Client: The target is a polyketide cyclase from Paracoccus.

Target sequence: MSPEARLVRDFWQAMNANDWAGVAERYLAHDFTGLWPQSAEIIDGRDQFVAVNGAFPGQGGWQFEVITLLSEGEQVVSDTRVTQLDLQIVARVITFHRIRNGLIAQQTEFWPDPYPVPEWRSGLLATDPQAARF

Starting minibinder: SELEEAVRELAREMASGDYDGAELDEMIDEFIEEHIGRPLPPGQRRWVRIAFRALRVYYDRDAEAFRKTLRMLLKQLRALRAQ

Predicted starting complex, target first:
Amino acid sequence: MSPEARLVRDFWQAMNANDWAGVAERYLAHDFTGLWPQSAEIIDGRDQFVAVNGAFPGQGGWQFEVITLLSEGEQVVSDTRVTQLDLQIVARVITFHRIRNGLIAQQTEFWPDPYPVPEWRSGLLATDPQAARF
Amino acid sequence: SELEEAVRELAREMASGDYDGAELDEMIDEFIEEHIGRPLPPGQRRWVRIAFRALRVYYDRDAEAFRKTLRMLLKQLRALRAQ
């Protein structure tokens, strides 16, 4: 496992403590940027990373499980399942991490949603929630 | 307000039953259709769903957390109705 991949794995593991400030200090560059293309929002710096994560309900109960992690050079891509059991939430985030000098300098995040089979293609494909688990 | 009363009523209903996540989302989506009158973009819908689920958990258990979450959700819903 590359040092870059190991850093991202450890970053997600540290997120399980829901100590956003501690995670930011340990893993993020001082000039960190987070990009959310779905809303066009930018997380500008460590303090905004802490603020946006801390704004969600359910603090202390958010869990992060890396499903797939791939790396090449300074780029890492992670597929992480995000859950909050008290709120009965299961989410997924696909993140492109750029590593610089042993810290995460940028994250581009995509937050897909689960959805029911659309009516226009109902019955066309089988479903298997175990094999195609969200 | 009428919107606040509707939000509190849904939170109470969700808290009164043993619903799974899909059932909760269906109840929340019906609320969105009734009070907003259009589908929401996925990110906005996700946050509204999270907020309602938090209200369910906090109902009669954590009055401060409930009030804080309610204020945030009402602010968002009012903005969406004005669009």

Consultant: All structures and outcomes here come from computation, not from experiment.

Client: Identify the impact on binding of alanine in place of Gly21 and lysine in place of Arg53. The binder's Gly21 grazes target Gln88, while Arg53 hydrogen-bonds to the backbone of target Leu87 and Gln88 and rests on Ile89.

Consultant: Predicted binding strength increases, so both substitutions are kept. Lys53 gives up the bond to target Leu87, lies against Leu87 and Ile89, and still bonds to the Gln88 backbone. Ala21 may steady the binder's second helix, but either change could be responsible.

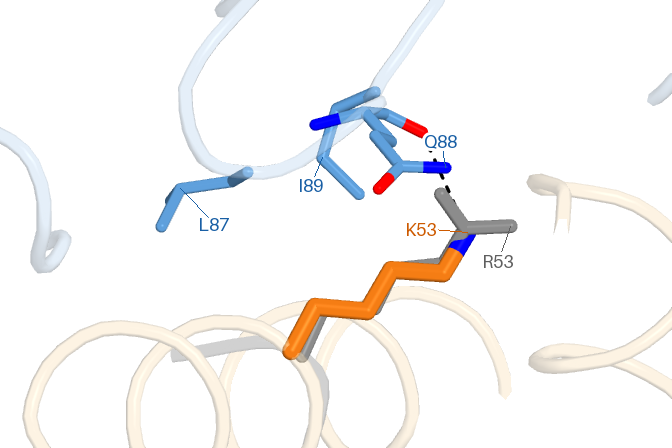
Lysine (new, orange) in place of Arg53 (old, gray), with target Leu87, Gln88 and Ile89 (blue). Only one of the repeated predictions is pictured each time, with dashes for its possible hydrogen bonds; only those that persist from model to model count as bonds in the text.

Client: Might asparagine in place of Lys53, tryptophan in place of Thr69 and phenylalanine in place of Met72 weaken the binder? Lys53 holds target Leu87 through Ile89; Thr69 and Met72 only brush target Pro57 and Ala55, respectively.

Consultant: Yes, it is predicted to be far weaker, with no reliable bound arrangement. Asparagine may be too short to replace lysine's contacts, and the added rings could crowd the interface's edge.

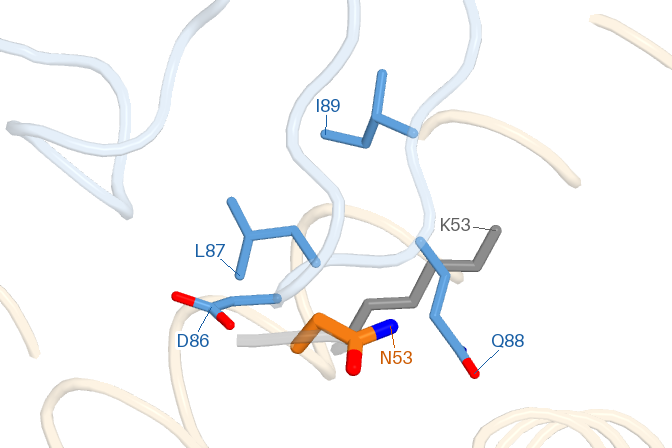
Asparagine in place of Lys53, with target Asp86 through Ile89.

Client: Do phenylalanine in place of Arg46, methionine in place of Lys53 and leucine in place of Ala54 compromise binding? Besides Lys53's contacts, this involves Arg46's bonds to target Trp111 and Asp113, and Ala54's fit against target Pro57 and Leu87.

Consultant: Yes, predicted binding suffers badly, and the binder cannot be placed with confidence. Phenylalanine cannot form arginine's salt bridge, methionine cannot donate lysine's hydrogen bond, and leucine may be too large.

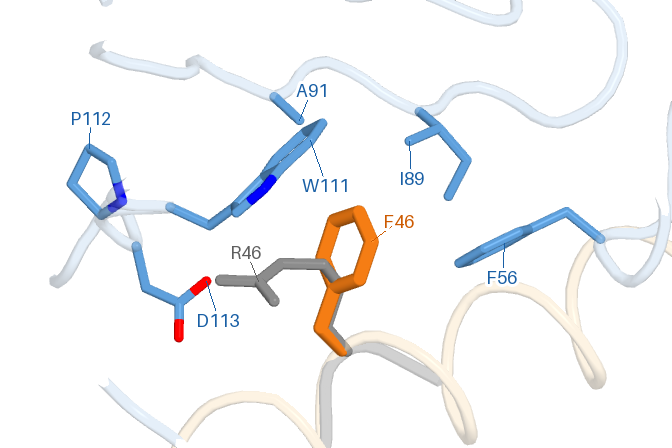
Phenylalanine in place of Arg46, overlaid on the earlier pose, with target Trp111, Pro112 and Asp113.

Client: Weaker or stronger: glutamine in place of Trp47 and valine in place of Ala54? Trp47 leans on target Phe56, and Ala54 on target Pro57 and Leu87.

Consultant: Much weaker, as modelled, with no trustworthy complex to inspect. Glutamine removes an aromatic surface, while branched valine suits helices less well than alanine and needs more room. Either might matter.

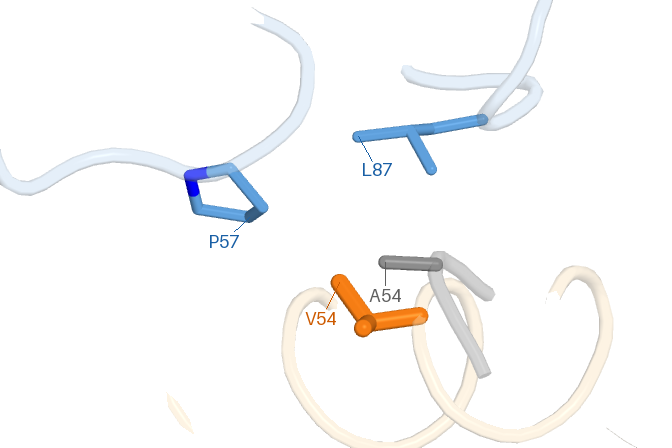
Valine in place of Ala54, with target Pro57 and Leu87.

Client: True or false: serine in place of Ala51, which has no lasting contact with the target, would favor binding.

Consultant: False; it is predicted to disfavor binding relative to the best design so far. Serine makes no lasting contact either, so the contacts don't explain the loss.

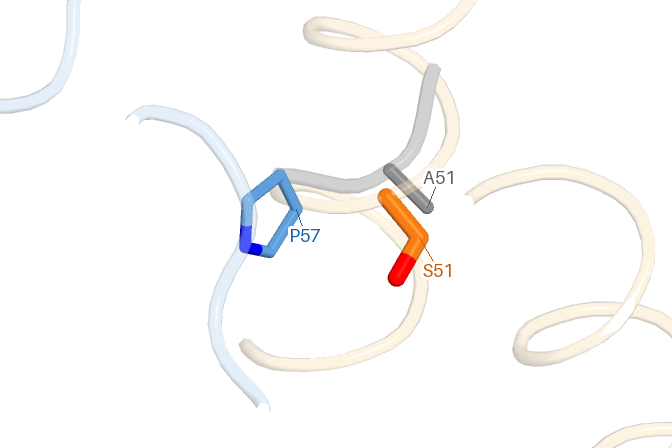
Serine in place of Ala51, with target Pro57.

Client: What is the impact of tyrosine in place of Arg45 and tryptophan in place of Ile50? Arg45 skims target Asp113 and Pro114; Ile50 nestles among target Phe56, Pro57, Trp62 and Ile89.

Consultant: Computed binding strength decreases. Tyr45 has no steady partner. Trp50 reaches target Ala91 but loses Pro57, and the binder's Lys53 comes off target Ile89. The large ring may fit this hydrophobic patch less well, though its effect isn't isolated.

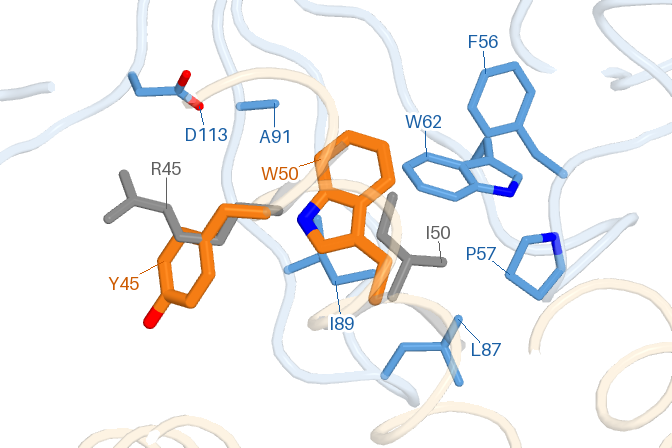
Tryptophan in place of Ile50 and tyrosine in place of Arg45, with target Phe56, Trp62, Ile89 and Asp113.

Client: I wonder whether threonine in place of Tyr19, tyrosine in place of Lys53 and phenylalanine in place of Ala54 make a weaker binder. Tyr19 grazes target Gln88, and the other two share target Leu87.

Consultant: Yes, a far weaker one by prediction, lacking any dependable docking. Rings at 53 and 54 could hold the binder's third helix away from the target.

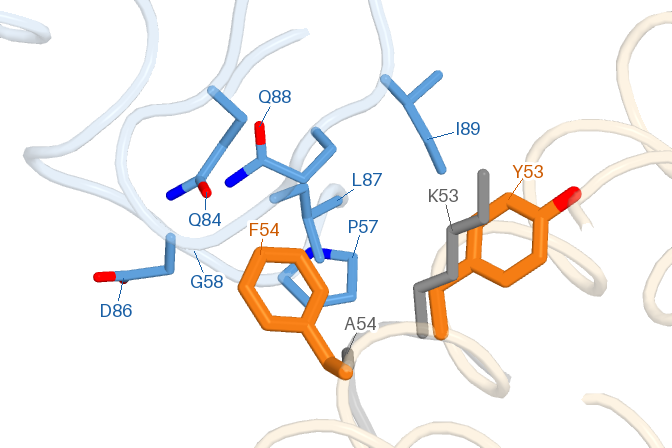
Phenylalanine in place of Ala54 and tyrosine in place of Lys53, with target Pro57, Leu87 and Gln88.

Client: Does glycine in place of Pro42, a loop residue lying against target Asp113, compromise binding?

Consultant: No, it's a predicted improvement, and it is carried forward. Gly42 only brushes target Asp113, so added contact isn't the reason. A more flexible loop may let the neighboring helix settle better.

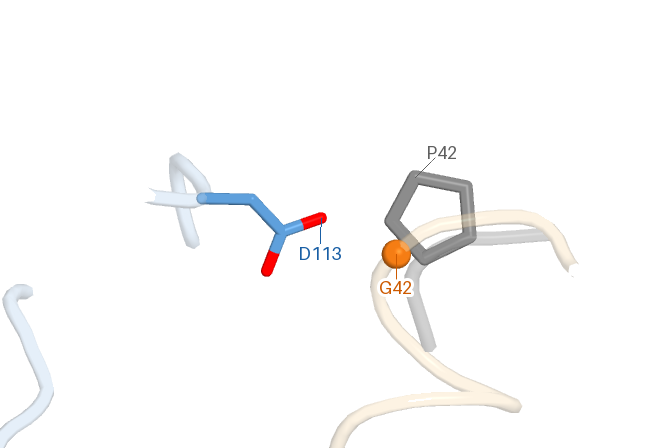
Glycine in place of Pro42, with target Asp113.

Client: Weaker or stronger: aspartate in place of Glu9, arginine in place of Lys53 and arginine in place of Met72? Glu9 is off the interface, Lys53 meets target Leu87 through Ile89, and Met72 skims target Ala55.

Consultant: Weaker, in the prediction. Yet Arg53 regains its hydrogen bond to the target's Leu87 backbone, and Arg72 adds one to that of Ala55. The contacts don't account for the loss; aspartate's poor helix-forming tendency might contribute.

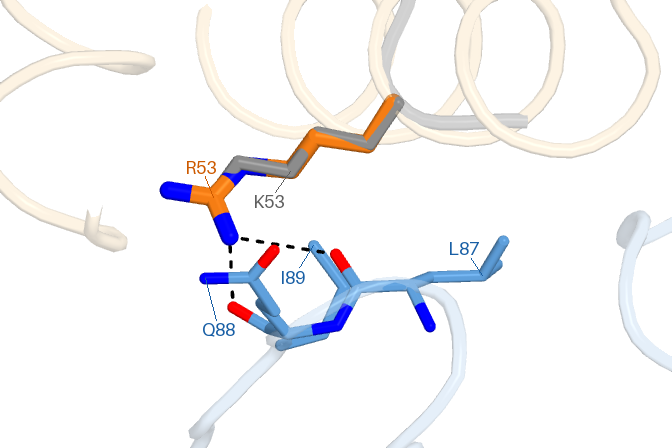
Arginine in place of Lys53, with target Leu87, Gln88 and Ile89.

Client: True or false: leucine in place of Met14, tyrosine in place of Trp47 and glycine in place of Ala65 would favor binding. Of these helix residues, only Trp47 touches the target, at Phe56.

Consultant: True, as computed, and this becomes the best design so far. None of the new residues contacts the target consistently, but the binder's Tyr58 now rests on target Pro57. The helices may have shifted subtly; no single substitution can be credited.

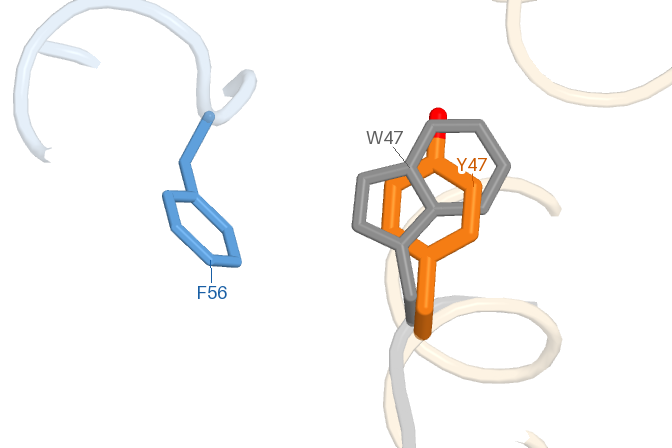
Tyrosine in place of Trp47, with target Phe56.

Client: Identify the impact of glutamate in place of Met72, in the fourth helix, which now has no regular target contact.

Consultant: Predicted binding strength falls sharply. Glu72 makes no regular contact either, but the binder's Tyr58 loses both target Pro57 and its hydrogen bond to the target's Gly58 backbone. A charge replacing a nonpolar side chain may disturb that region indirectly.

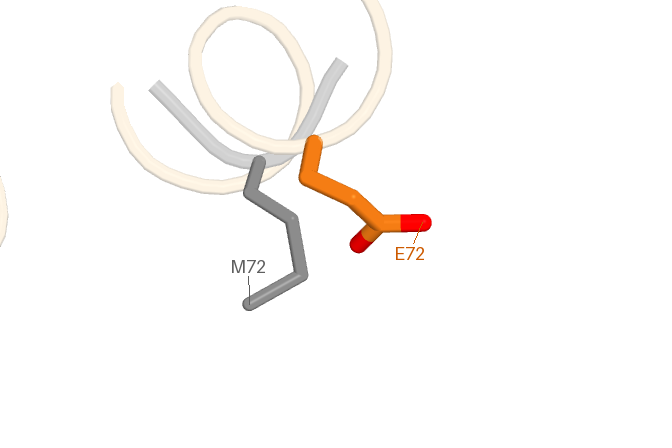
Glutamate in place of Met72, with no target residue close enough to draw.

Client: Could you tell me if serine in place of Ala51 and proline in place of Ala63 weaken the binder? Neither alanine engages the target.

Consultant: Not weaker, just about equivalent in the prediction, so neither is adopted. Both new residues stay off the target. The binder's Tyr58 loses target Pro57, suggesting that contact is dispensable.

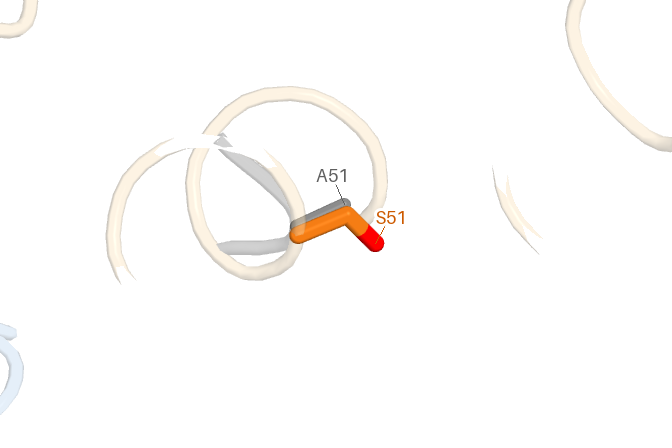
Serine in place of Ala51, with no target residue near enough to show.

Client: Does arginine in place of Ala79, a fourth-helix residue without a target partner, compromise binding?

Consultant: Yes, modelled binding is severely compromised. Arg79 finds no partner either, and the contacts leave the drop unexplained.

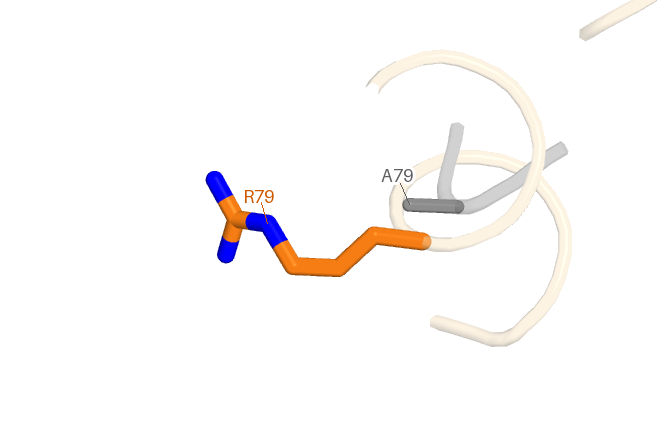
Arginine in place of Ala79, with no target residue within drawing range.

Client: Weaker or stronger: leucine in place of Pro41, serine in place of Ala51 and alanine in place of Gln76? They sit in a loop, the third helix and the fourth, none steadily touching the target.

Consultant: Stronger, by prediction, and all three are kept. Ser51 just grazes target Pro57, while binder Arg46 loses a backbone bond to target Pro112 and binder Tyr58 leaves Pro57. That hardly explains a gain. Serine alone was unfavorable earlier, so its companions or the changed background may be responsible.

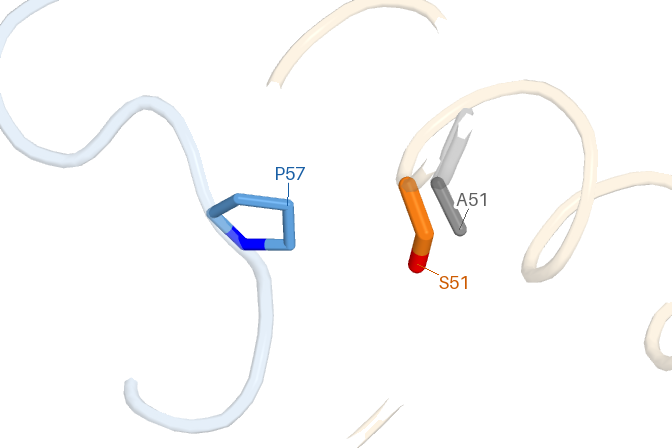
Serine in place of Ala51, beside target Pro57.

Client: True or false: serine in place of Asp20, glycine in place of Ala21 and glycine in place of Ser51 would favor binding. The first two lightly touch target Gln88, the third target Pro57.

Consultant: False; they are expected to disfavor it greatly. The light touches on Gln88 persist, but binder positions 51 and 69 both lose target Pro57. Two added glycines may loosen their helices.

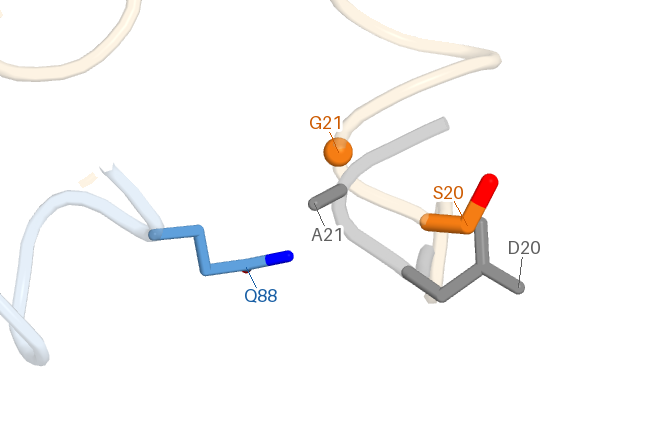
Serine in place of Asp20 and glycine in place of Ala21, with target Gln88.

Client: What is the impact of glutamate in place of Arg45, valine in place of Ile50 and phenylalanine in place of Tyr58? Arg45 brushes target Asp113, Ile50 fills the patch around target Phe56, and Tyr58 bonds to target Gly58.

Consultant: Computed binding strength decreases steeply, with no convincing bound position. Glutamate may repel Asp113, valine offers less bulk, and phenylalanine lacks the hydrogen-bonding hydroxyl. Their shares can't be separated.

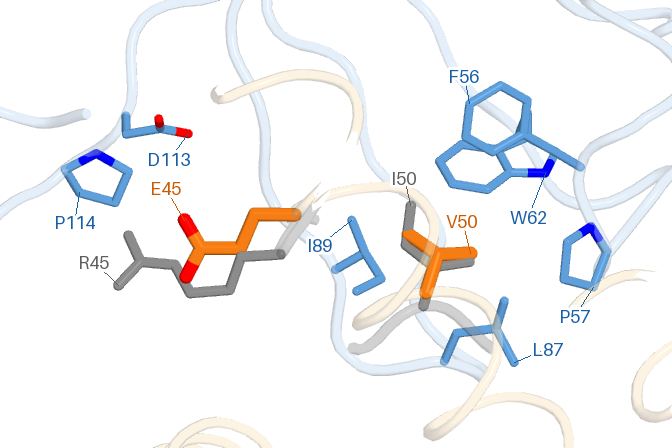
Valine in place of Ile50 and glutamate in place of Arg45, with target Phe56, Trp62, Ile89 and Asp113.

Client: Might tyrosine in place of Asp20, isoleucine in place of Lys53 and tryptophan in place of Thr69 make a weaker binder? Asp20 skims target Gln88, Lys53 bonds to its backbone, and Thr69 sits against target Pro57.

Consultant: Yes, much weaker as predicted, and its placement is uncertain. Isoleucine cannot make lysine's bond, and tryptophan may be too bulky beside Pro57.

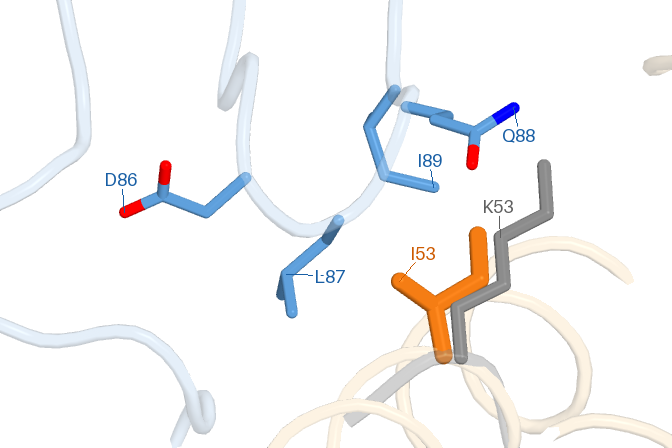
Isoleucine in place of Lys53, overlaid on the earlier pose, with target Asp86 through Ile89.

Client: Which design is best overall?

Consultant: The one carrying Leu14, Ala21, Leu41, Gly42, Tyr47, Ser51, Lys53, Gly65 and Ala76. It is predicted to bind far better than the start, with a confidently modelled interface.

Its sequence: SELEEAVRELARELASGDYDAAELDEMIDEFIEEHIGRPLLGGQRRYVRISFKALRVYYDRDAEGFRKTLRMLLKALRALRAQ

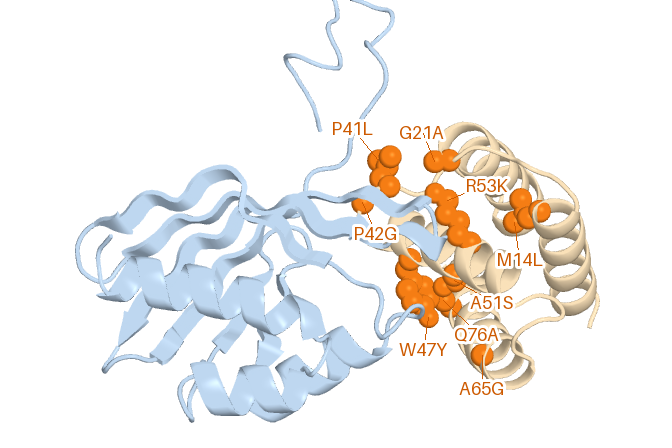
The final complex, with the target pale blue, the binder pale orange and side chains differing from the start as orange spheres.

Client: What does this target want from a binder?

Consultant: The predictions favor an interface carried by the binder's third helix, with a nonpolar center of modest side chains. Ile50 meets target Phe56, Pro57, Trp62 and Ile89; small Ala54 fits against target Pro57 and Leu87; and Val57 also covers Leu87. Alongside, aromatic Tyr47 rests on target Phe56 in the final model, and fourth-helix Thr69 on target Pro57.

Around that center they favor hydrogen-bond donors: Arg46 for the target's Trp111 backbone and a salt bridge with Asp113, Lys53 and Arg56 for target Gln88, and Tyr58 for the target's Gly58 backbone. Glycine is preferred to proline at binder position 42.

They disfavor enlarging the binder's Ala54 or Thr69, resizing Ile50, and removing the long, positive side chains at 46 and 53, although all that evidence comes from combined substitutions. Glutamate at 72 and arginine at 79 each greatly reduce predicted binding alone, so both are best avoided even though neither steadily touches the target.